User: Which surface of the target does this antibody Fv cover? The target is a STAS/SEC14 domain-containing protein from Gammaproteobacteria, possibly just one domain of it.

Target: MTIKLESTNEGLAVIRISEKLGKTEFDQTLLECEKMIAEQGKIKILVLTENFSGWGSANNWEDMSFAERNDANVEKIAIVCEPRWEDLIDAFTVKDLRRVTFEYFLPAQEAKARQWLNDPG

Starting design: VH: QVQLVQSGAEVKKPGSSVKVSCRASGGSYGSLYVSWVRQAPGQGLEWMGGIIPVFGIPHYAQKFQGRVTITADASTSTAYMELSSLRSEDTAVYYCARLIRDRRDRRRRRRKGTYYWGQGTLVTVSS VL: AIRMTQSPSSVSASVGDRVTITCRASQSSYFLLAWYQQKPGKAPKLLIYSDTNLESGVPSRFSGSGSGTDFTLTISSLQPEDFATYYCQQMSASSSTFGPGTKVDIK

The two are predicted to dock like this:
């Protein structure tokens, strides 16, 4: 299991990524998030990483179709990861060109990430 | 300051190929996105395609599908665009543009990317 | 792919005039919009990024506004060095589109 949608409570999607992220499982998780948006409206996303070791081999990692369809319904994304992954995640998400608000948190800062997601704004 | 340096001007015959290089130098690197744009004489800017170098899979504008190949070499901070089956209509200035994070500004903005343009490469296609 | 239009296609104005250039996308984009200035023989120069943010070193007479599908670049008091062509751009990983450009001539 490389990625799992663990919780959808109260408009908060909690996603755990472990070890090497697989493309098939990533796409399936995004479909689940899209279903959550259809059911609950605008959401916030918390991404938790656990022994993250990068992306698996696959074509079409550059597919941004989820963002294209759904960014208007995603308020905030908090990413809990080791700092060495931030530049690659920035590249992967194309964060600097998207309207969605992203923030990184250290592995020990999950509670701070959850607080930031709950801040009005 | 980060600089993008493109390979020099080329004169090509119809039916041949051209490969233009684009290298980042002079600063901290983080290649988040590389784009290729051309401009024919007296015309507007035309996007050809792009690549996120760390993932290595390019996207191409439909107009150029099948004729353009975009690649990147992260170890040399260099991107390439190759256009094949050249026609006289391909005479243009070819620009690379890179979204590059300047790590010295990282703290002020944290995740700000800045889009930088190369100087352009004139490709002339004539018999 | 998103189609972009710009209006006007050209404008002739006097120094000191307020110049307004509009850019319209055929649909909303998840990517931010940028404005560029291009002078003959030069690469485009970034003026406005993230819809409304002025790039460092760009004079404060330039401003960007708008959201959704409608965006505006304003030059509050046109200067002789502002003679150029102006382009908007929206970018996505699968496509990117420039507007057709607006040529600004000084009367």
């Amino acid at each position: 299991m490389t990625i799992k949608l663990e919780s959808t409570n109260e408009g908060l999607a909690v996603i755990r990524i472990s070890e090497k992220l697989g493309k098939t499982e990533f796409d399936q998780t995004l479909l689940e998030c899209e279903k959550m948006i259809a059911e609950q409206g605008k959401i916030k996303i918390l991404v938790l990483t656990e022994n993250f070791s990068g992306w698996g081999s696959a074509n079409n990692w550059e597919d941004m179709s989820f963002a294209e369809r759904n960014d208007a319904n995603v308020e905030k994304i908090a990413i809990v990861c080791e700092p060495r992954w931030e530049d690659l995640i920035d590249a992967f998400t194309v964060k600097d060109l998207r309207r969605v608000t992203f923030e990184y948190f250290l592995p020990a800062q999950e509670a701070k990430a959850r607080q930031w997601l709950n801040d009005p704004g | 300051q980060v600089q993008l340096v493109q390979s020099g001007a080329e004169v090509k015959k119809p039916g041949s190929s051209v490969k233009v290089s684009c290298r980042a130098s002079g600063g901290s690197y983080g290649s988040l996105y590389v784009s290729w744009v051309r401009q024919a004489p007296g015309q507007g800017l035309e996007w050809m395609g792009g690549i996120i170098p760390v993932f290595g899979i390019p996207h191409y504008a439909q107009k150029f599908q099948g004729r353009v190949t975009i690649t990147a070499d992260a170890s040399t901070s260099t991107a390439y665009m190759e256009l094949s089956s050249l026609r006289s209509e391909d005479t243009a200035v070819y620009y690379c543009a890179r979204l590059i994070r300047d790590r010295r500004d990282r703290r002020r903005r944290r995740r700000k990317g800045t889009y930088y343009w190369g100087q352009g490469t004139l490709v002339t296609v004539s018999s | 792919a998103i189609r972009m239009t710009q209006s006007p296609s050209s404008v002739s104005a006097s120094v000191g005039d307020r110049v307004t250039i509009t850019c319209r996308a055929s649909q909303s984009s998840y990517f931010l919009l940028a404005w560029y200035q291009q002078k003959p023989g030069k690469a485009p120069k970034l003026l406005i990024y993230s819809d409304t943010n002025l790039e460092s070193g760009v004079p404060s007479r330039f401003s960007g506004s708008g959201s959704g599908t409608d965006f505006t670049l304003t030059i509050s008091s046109l200067q002789p060095e502002d003679f150029a062509t102006y382009y908007c751009q929206q970018m996505s990983a699968s496509s990117s589109t420039f507007g057709p450009g607006t040529k600004v001539d000084i009367k």

Model: It covers a patch of helices and loops. Target Trp55, Leu88, Ala91 and Phe92 form a hydrophobic area, with acidic Glu62, Glu68, Asp87 and Asp90 around the site, and a loop presents Asp96, Leu97, Arg98 and Arg99. Numbering is sequential along each chain, with no antibody scheme. All structures and binding effects here are computed predictions, not measurements.

User: What's the binding verdict on heavy-chain Lys112 to Arg with light-chain Leu32 to Pro?

Model: Favorable: stronger predicted binding, so this variant becomes the current lead. In CDR-H3, Arg112 rests against target Asp96, which the lysine only grazes. In CDR-L1, Pro32 keeps the leucine's contacts with target Leu97, Arg98 and Arg99 but, having no backbone NH, gives up a hydrogen bond to Leu97. Proline may compensate by stiffening the loop, though neither swap can be credited separately.

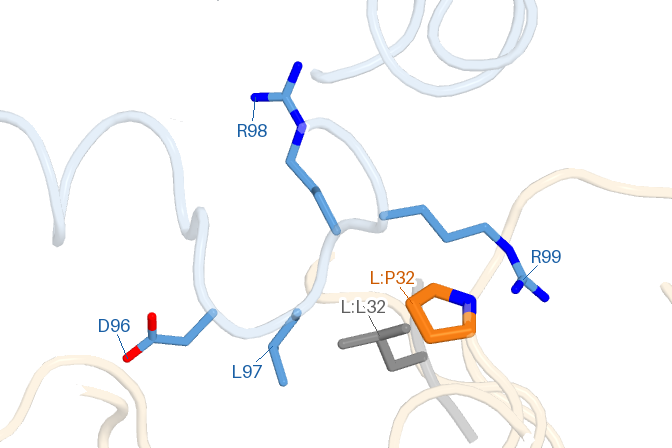
Light-chain Leu32 to Pro beside target Asp96, Leu97, Arg98 and Arg99, with the old side chain gray, the new one orange and target residues blue. Only one of the repeated predictions is pictured each time, with dashes for its possible hydrogen bonds; some don't hold up in repeat predictions, and the text doesn't count them.

User: How would you describe the impact of heavy-chain Val34 to Ala?

Model: Negligible, the prediction suggests, and the current lead stays. Neither side chain at this CDR-H1 position makes lasting contact with the target, which probably explains the indifference.

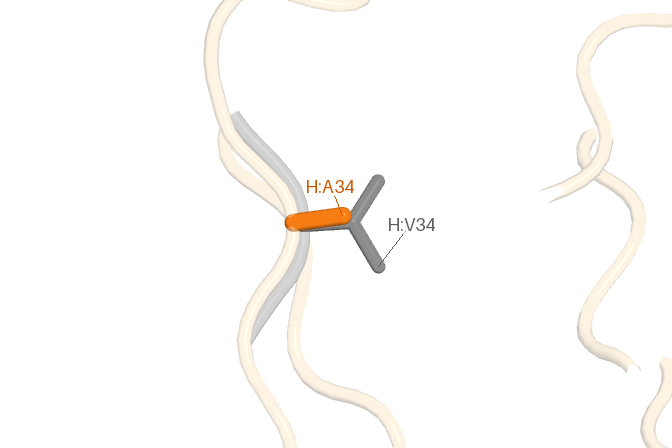
Heavy-chain Val34 to Ala, with no target residue near enough to draw.

User: Does heavy-chain Pro58 to Lys reduce how well the binder holds on?

Model: No, the predicted hold becomes firmer, and the swap is carried forward. The contacts don't explain it, since both residues at this CDR-H2 position only brush target Glu62. A positive charge near an acidic surface might help, as might a freer backbone.

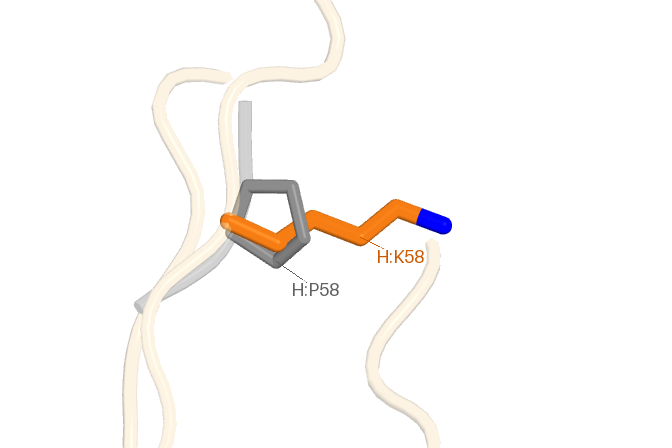
Heavy-chain Pro58 to Lys, with no target residue near enough to draw.

User: Is the variant with heavy-chain Arg111 to Glu and light-chain Phe31 to Gly predicted to be the better binder?

Model: No, it is predicted comparable, and neither swap is kept. Arg111 in CDR-H3 has only a glancing contact with target Lys95, and the glutamate has no stable partner. Gly31 in CDR-L1 loses the ring's contact with target Glu68 but retains the backbone hydrogen bond to Arg99. Nearby, light-chain Ser29 gains a hydrogen bond to target Arg99 as Tyr30 loses one, so gains and losses may cancel.

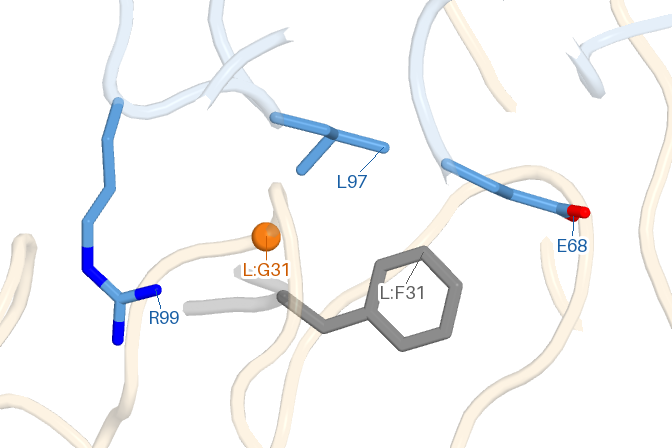
Light-chain Phe31 to Gly, with target Glu68, Leu97 and Arg99.

User: Imagine the current lead with light-chain Phe31 to Tyr and light-chain Ala93 to Leu. How would its affinity compare?

Model: Lower predicted affinity, so the current lead stands. Tyr31 makes the same contacts as the phenylalanine. In CDR-L3, Ala93 touches target Val94, while leucine also reaches Met64 and Leu97. Those added contacts don't account for a loss. The leucine may crowd the site, or the tyrosine hydroxyl may be poorly accommodated.

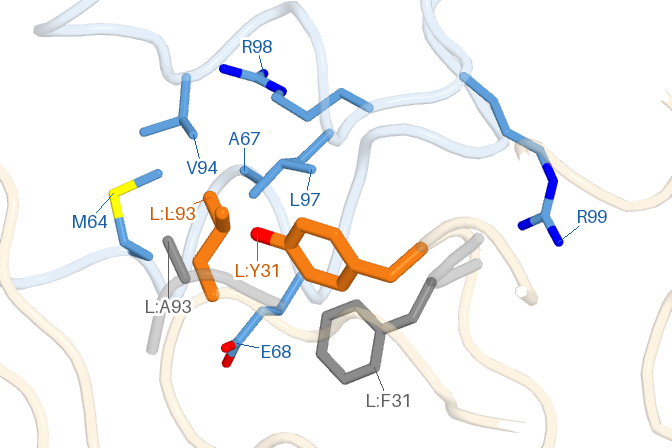
Light-chain Ala93 to Leu and Phe31 to Tyr, with target Met64, Glu68, Val94, Leu97 and their neighbors.

User: What's the verdict on light-chain Ser94 to Asn?

Model: Unfavorable: weaker predicted binding, and the serine stays. From CDR-L3, it lies against target Met64 and hydrogen-bonds to Glu68. Asparagine touches both but makes no such bond, and heavy-chain His59 also loses its hydrogen bond to the backbone of target Glu62. The short hydroxyl seems better placed for the carboxylate than the longer amide.

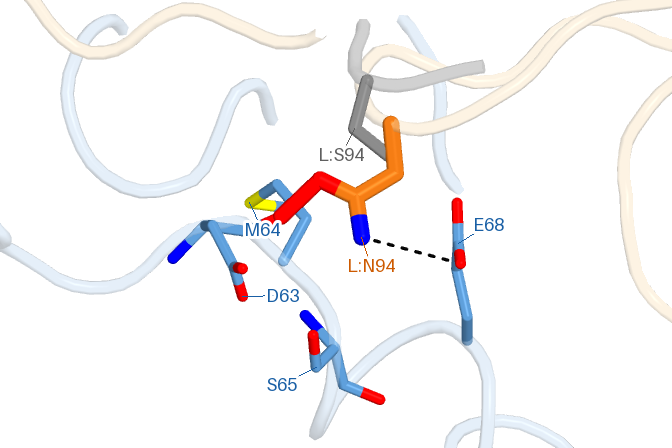
Light-chain Ser94 to Asn, with target Asp63, Met64, Ser65 and Glu68.

User: What impact do heavy-chain Tyr33 to Ala and heavy-chain Phe55 to Met have together?

Model: Strongly negative in the prediction, so both are dropped. Tyr33 in CDR-H1 leans on target Leu97, a contact alanine cannot maintain. Phe55 in CDR-H2 nestles among target Trp55, Leu88, Ala91 and Phe92, whereas methionine reaches only the two aromatics. Either loss of hydrophobic contact could be responsible.

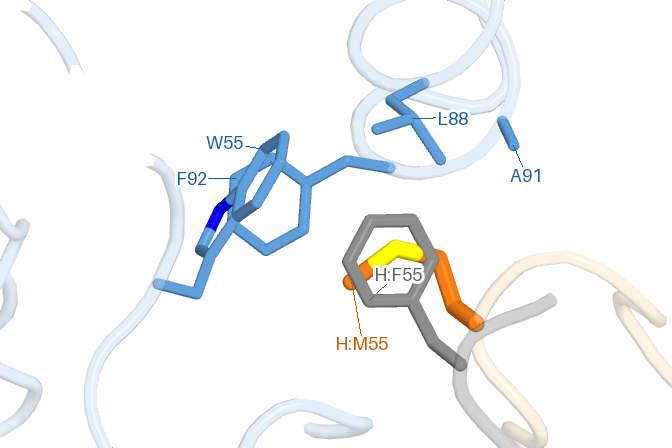
Heavy-chain Phe55 to Met, with target Trp55, Leu88, Ala91 and Phe92.

User: Does heavy-chain Phe55 to Met on its own loosen the hold?

Model: Yes, the predicted hold is greatly reduced, and the current lead is unchanged. Here methionine keeps only target Trp55 of the ring's partners, so this swap alone is enough for a large loss. Methionine is hydrophobic too, which suggests the site needs the broad, rigid shape of a ring.

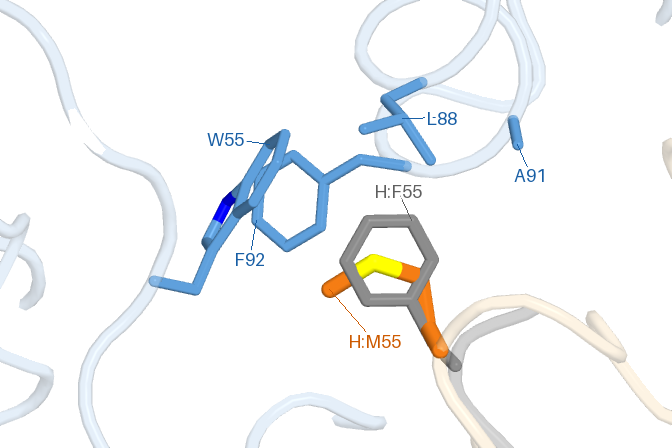
Heavy-chain Phe55 to Met beside target Trp55, Leu88, Ala91 and Phe92.

User: Is a variant combining heavy-chain Gly30 to Val, heavy-chain Tyr115 to Phe and light-chain Phe31 to Gly predicted to bind better?

Model: Yes, it is predicted better, and all three swaps enter the current lead. Val30 in CDR-H1 meets target Asp87 and Phe115 in CDR-H3 meets target Leu97, where neither original residue has a steady contact. Gly31 again keeps its backbone bond to target Arg99, while light-chain Ser29 bonds to Arg99 and light-chain Tyr30 shifts toward target Met64 and Ala67. The new heavy-chain packing is a plausible cause, but no swap is isolated.

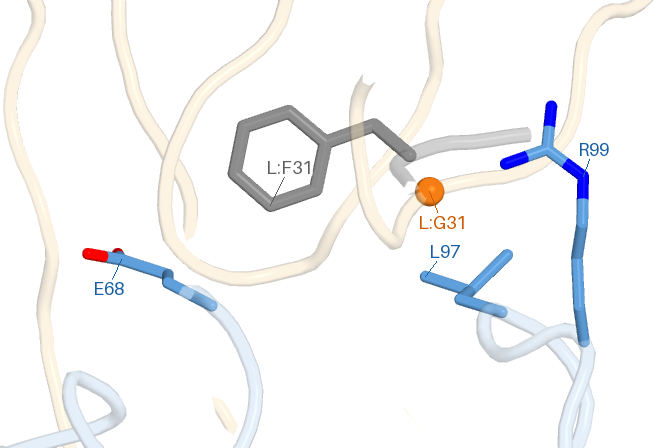
Light-chain Phe31 to Gly beside target Glu68, Leu97 and Arg99.

User: Suppose the current lead takes Leu32 to Arg, Tyr33 to Phe and Phe55 to Met, all heavy-chain swaps. How would affinity compare?

Model: It is expected to be lower, and none is kept. Leu32 in CDR-H1 sits against target Asp90 and Ala91; arginine gives up Ala91 but forms salt bridges with Asp90 and Asp96. Phe33 preserves the contact with target Leu97. Met55 again misses target Leu88 and Ala91, making it the likeliest cause, and the new salt bridges apparently don't make up the difference.

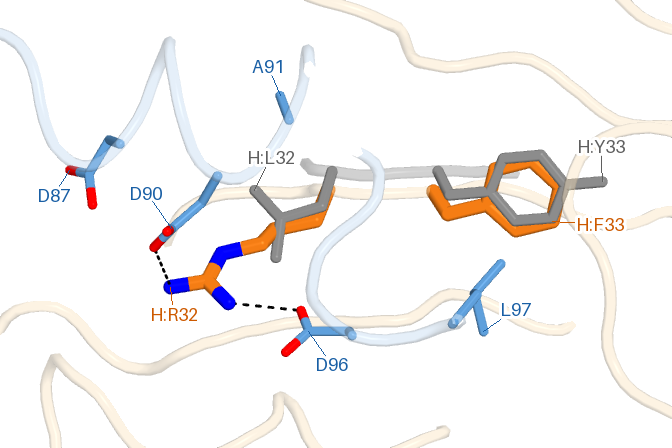
Heavy-chain Leu32 to Arg and Tyr33 to Phe, with target Asp87, Asp90, Ala91, Asp96 and Leu97.

User: What's the verdict on heavy-chain His59 to Arg with light-chain Asp51 to Trp?

Model: Very unfavorable: much weaker predicted binding, so the current lead remains. Arg59 in CDR-H2 reproduces the histidine's packing and hydrogen bond with target Glu62. In CDR-L2, tryptophan still touches target Arg99 but cannot form the aspartate's salt bridge, and light-chain Ser29 loses its bond to that arginine too. Lost pairing with Arg99 is the more likely explanation, although the swaps come together.

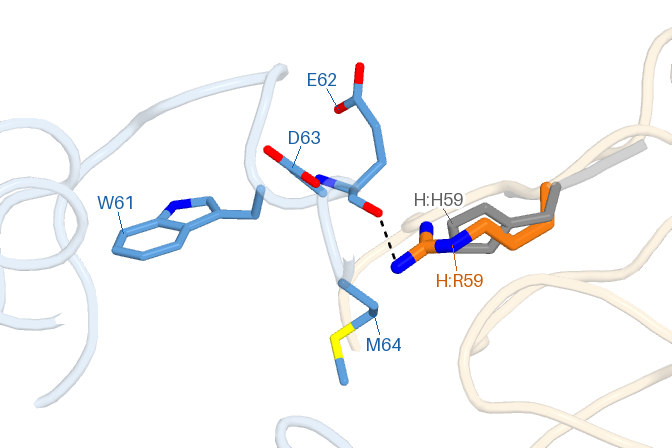
Heavy-chain His59 to Arg, with target Trp61, Glu62, Asp63 and Met64.

User: How would you describe the impact of heavy-chain Tyr33 to Val plus light-chain Ser94 to Ile?

Model: Negative, according to the prediction, and neither is adopted. Val33 only skims target Val94 and Leu97, where the tyrosine sits firmly against Leu97. Ile94 trades the serine's Met64 contact and Glu68 hydrogen bond for a contact with target Val94. Both may contribute, and as with asparagine, the loss accompanies a missing bond to Glu68.

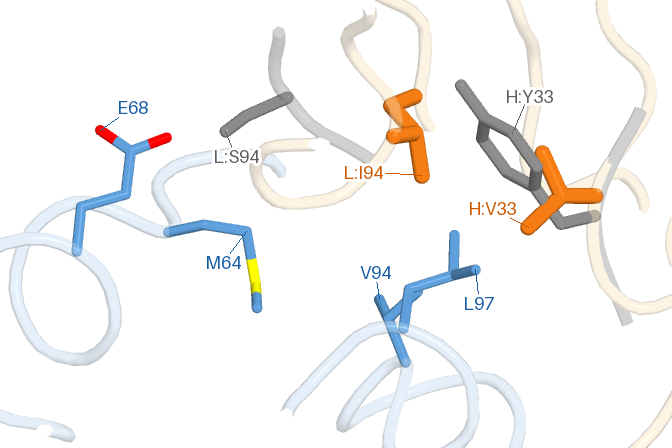
Light-chain Ser94 to Ile and heavy-chain Tyr33 to Val, with target Met64, Glu68, Val94 and Leu97.

User: Does heavy-chain Phe55 to Thr weaken the hold?

Model: Yes, the modelled hold drops sharply, and phenylalanine stays. Threonine retains only target Phe92, losing Trp55, Leu88 and Ala91. Heavy-chain Leu32 and Ile52 also lose contacts, suggesting that the ring helps seat its neighbors. Like methionine, the small, polar threonine seems unable to fill this site.

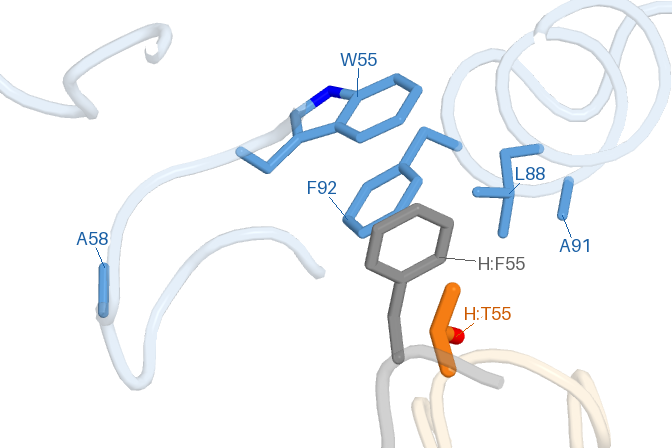
Heavy-chain Phe55 to Thr, with target Trp55, Ala58, Leu88, Ala91 and Phe92.

User: Is the heavy-chain Val30 to Ile variant predicted to be the better binder?

Model: No, it is predicted about equal, so valine stays. Both branched side chains rest on target Asp87, and the extra carbon finds no new partner.

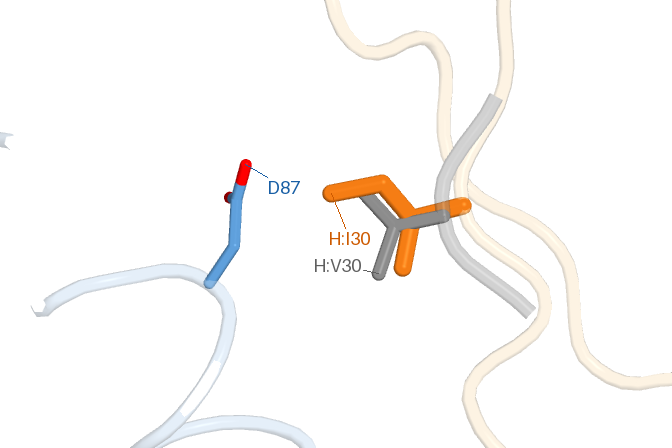
Heavy-chain Val30 to Ile, with target Asp87.

User: Which design is best overall?

Model: The current lead, which is predicted to bind far better than the start, with a confidently modelled interface. It carries heavy-chain Gly30 to Val, Pro58 to Lys, Lys112 to Arg and Tyr115 to Phe, plus light-chain Phe31 to Gly and Leu32 to Pro.

Final design: VH: QVQLVQSGAEVKKPGSSVKVSCRASGGSYVSLYVSWVRQAPGQGLEWMGGIIPVFGIKHYAQKFQGRVTITADASTSTAYMELSSLRSEDTAVYYCARLIRDRRDRRRRRRRGTFYWGQGTLVTVSS VL: AIRMTQSPSSVSASVGDRVTITCRASQSSYGPLAWYQQKPGKAPKLLIYSDTNLESGVPSRFSGSGSGTDFTLTISSLQPEDFATYYCQQMSASSSTFGPGTKVDIK

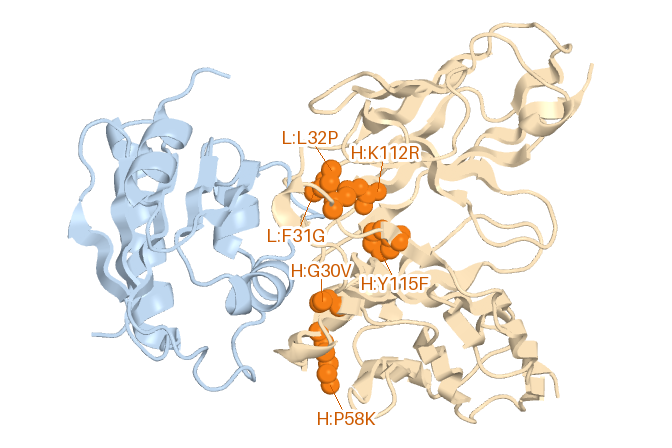
The whole final complex, with the target pale blue, the binder pale orange and side chains that differ from the start as orange spheres.

User: What does this target want from a binder?

Model: Most clearly, the predictions favor an aromatic ring at heavy-chain position 55, where phenylalanine fits among target Trp55, Leu88, Ala91 and Phe92. They also favor a small hydroxyl, light-chain Ser94, facing target Glu68.

With less certainty, since these positions change only alongside others, they favor an acidic light-chain Asp51 opposite target Arg99 and hydrophobic cover for target Leu97 from heavy-chain Tyr33 and Phe115 and light-chain Pro32. Heavy-chain position 30 takes valine or isoleucine equally well, and lysine beats proline at heavy-chain 58 for reasons that remain unclear.

The predictions argue against methionine or threonine at heavy-chain 55 and against giving up the hydrogen bond to target Glu68. More tentatively, they disfavor breaking the salt bridge to target Arg99, shrinking heavy-chain Tyr33 or enlarging light-chain Ala93.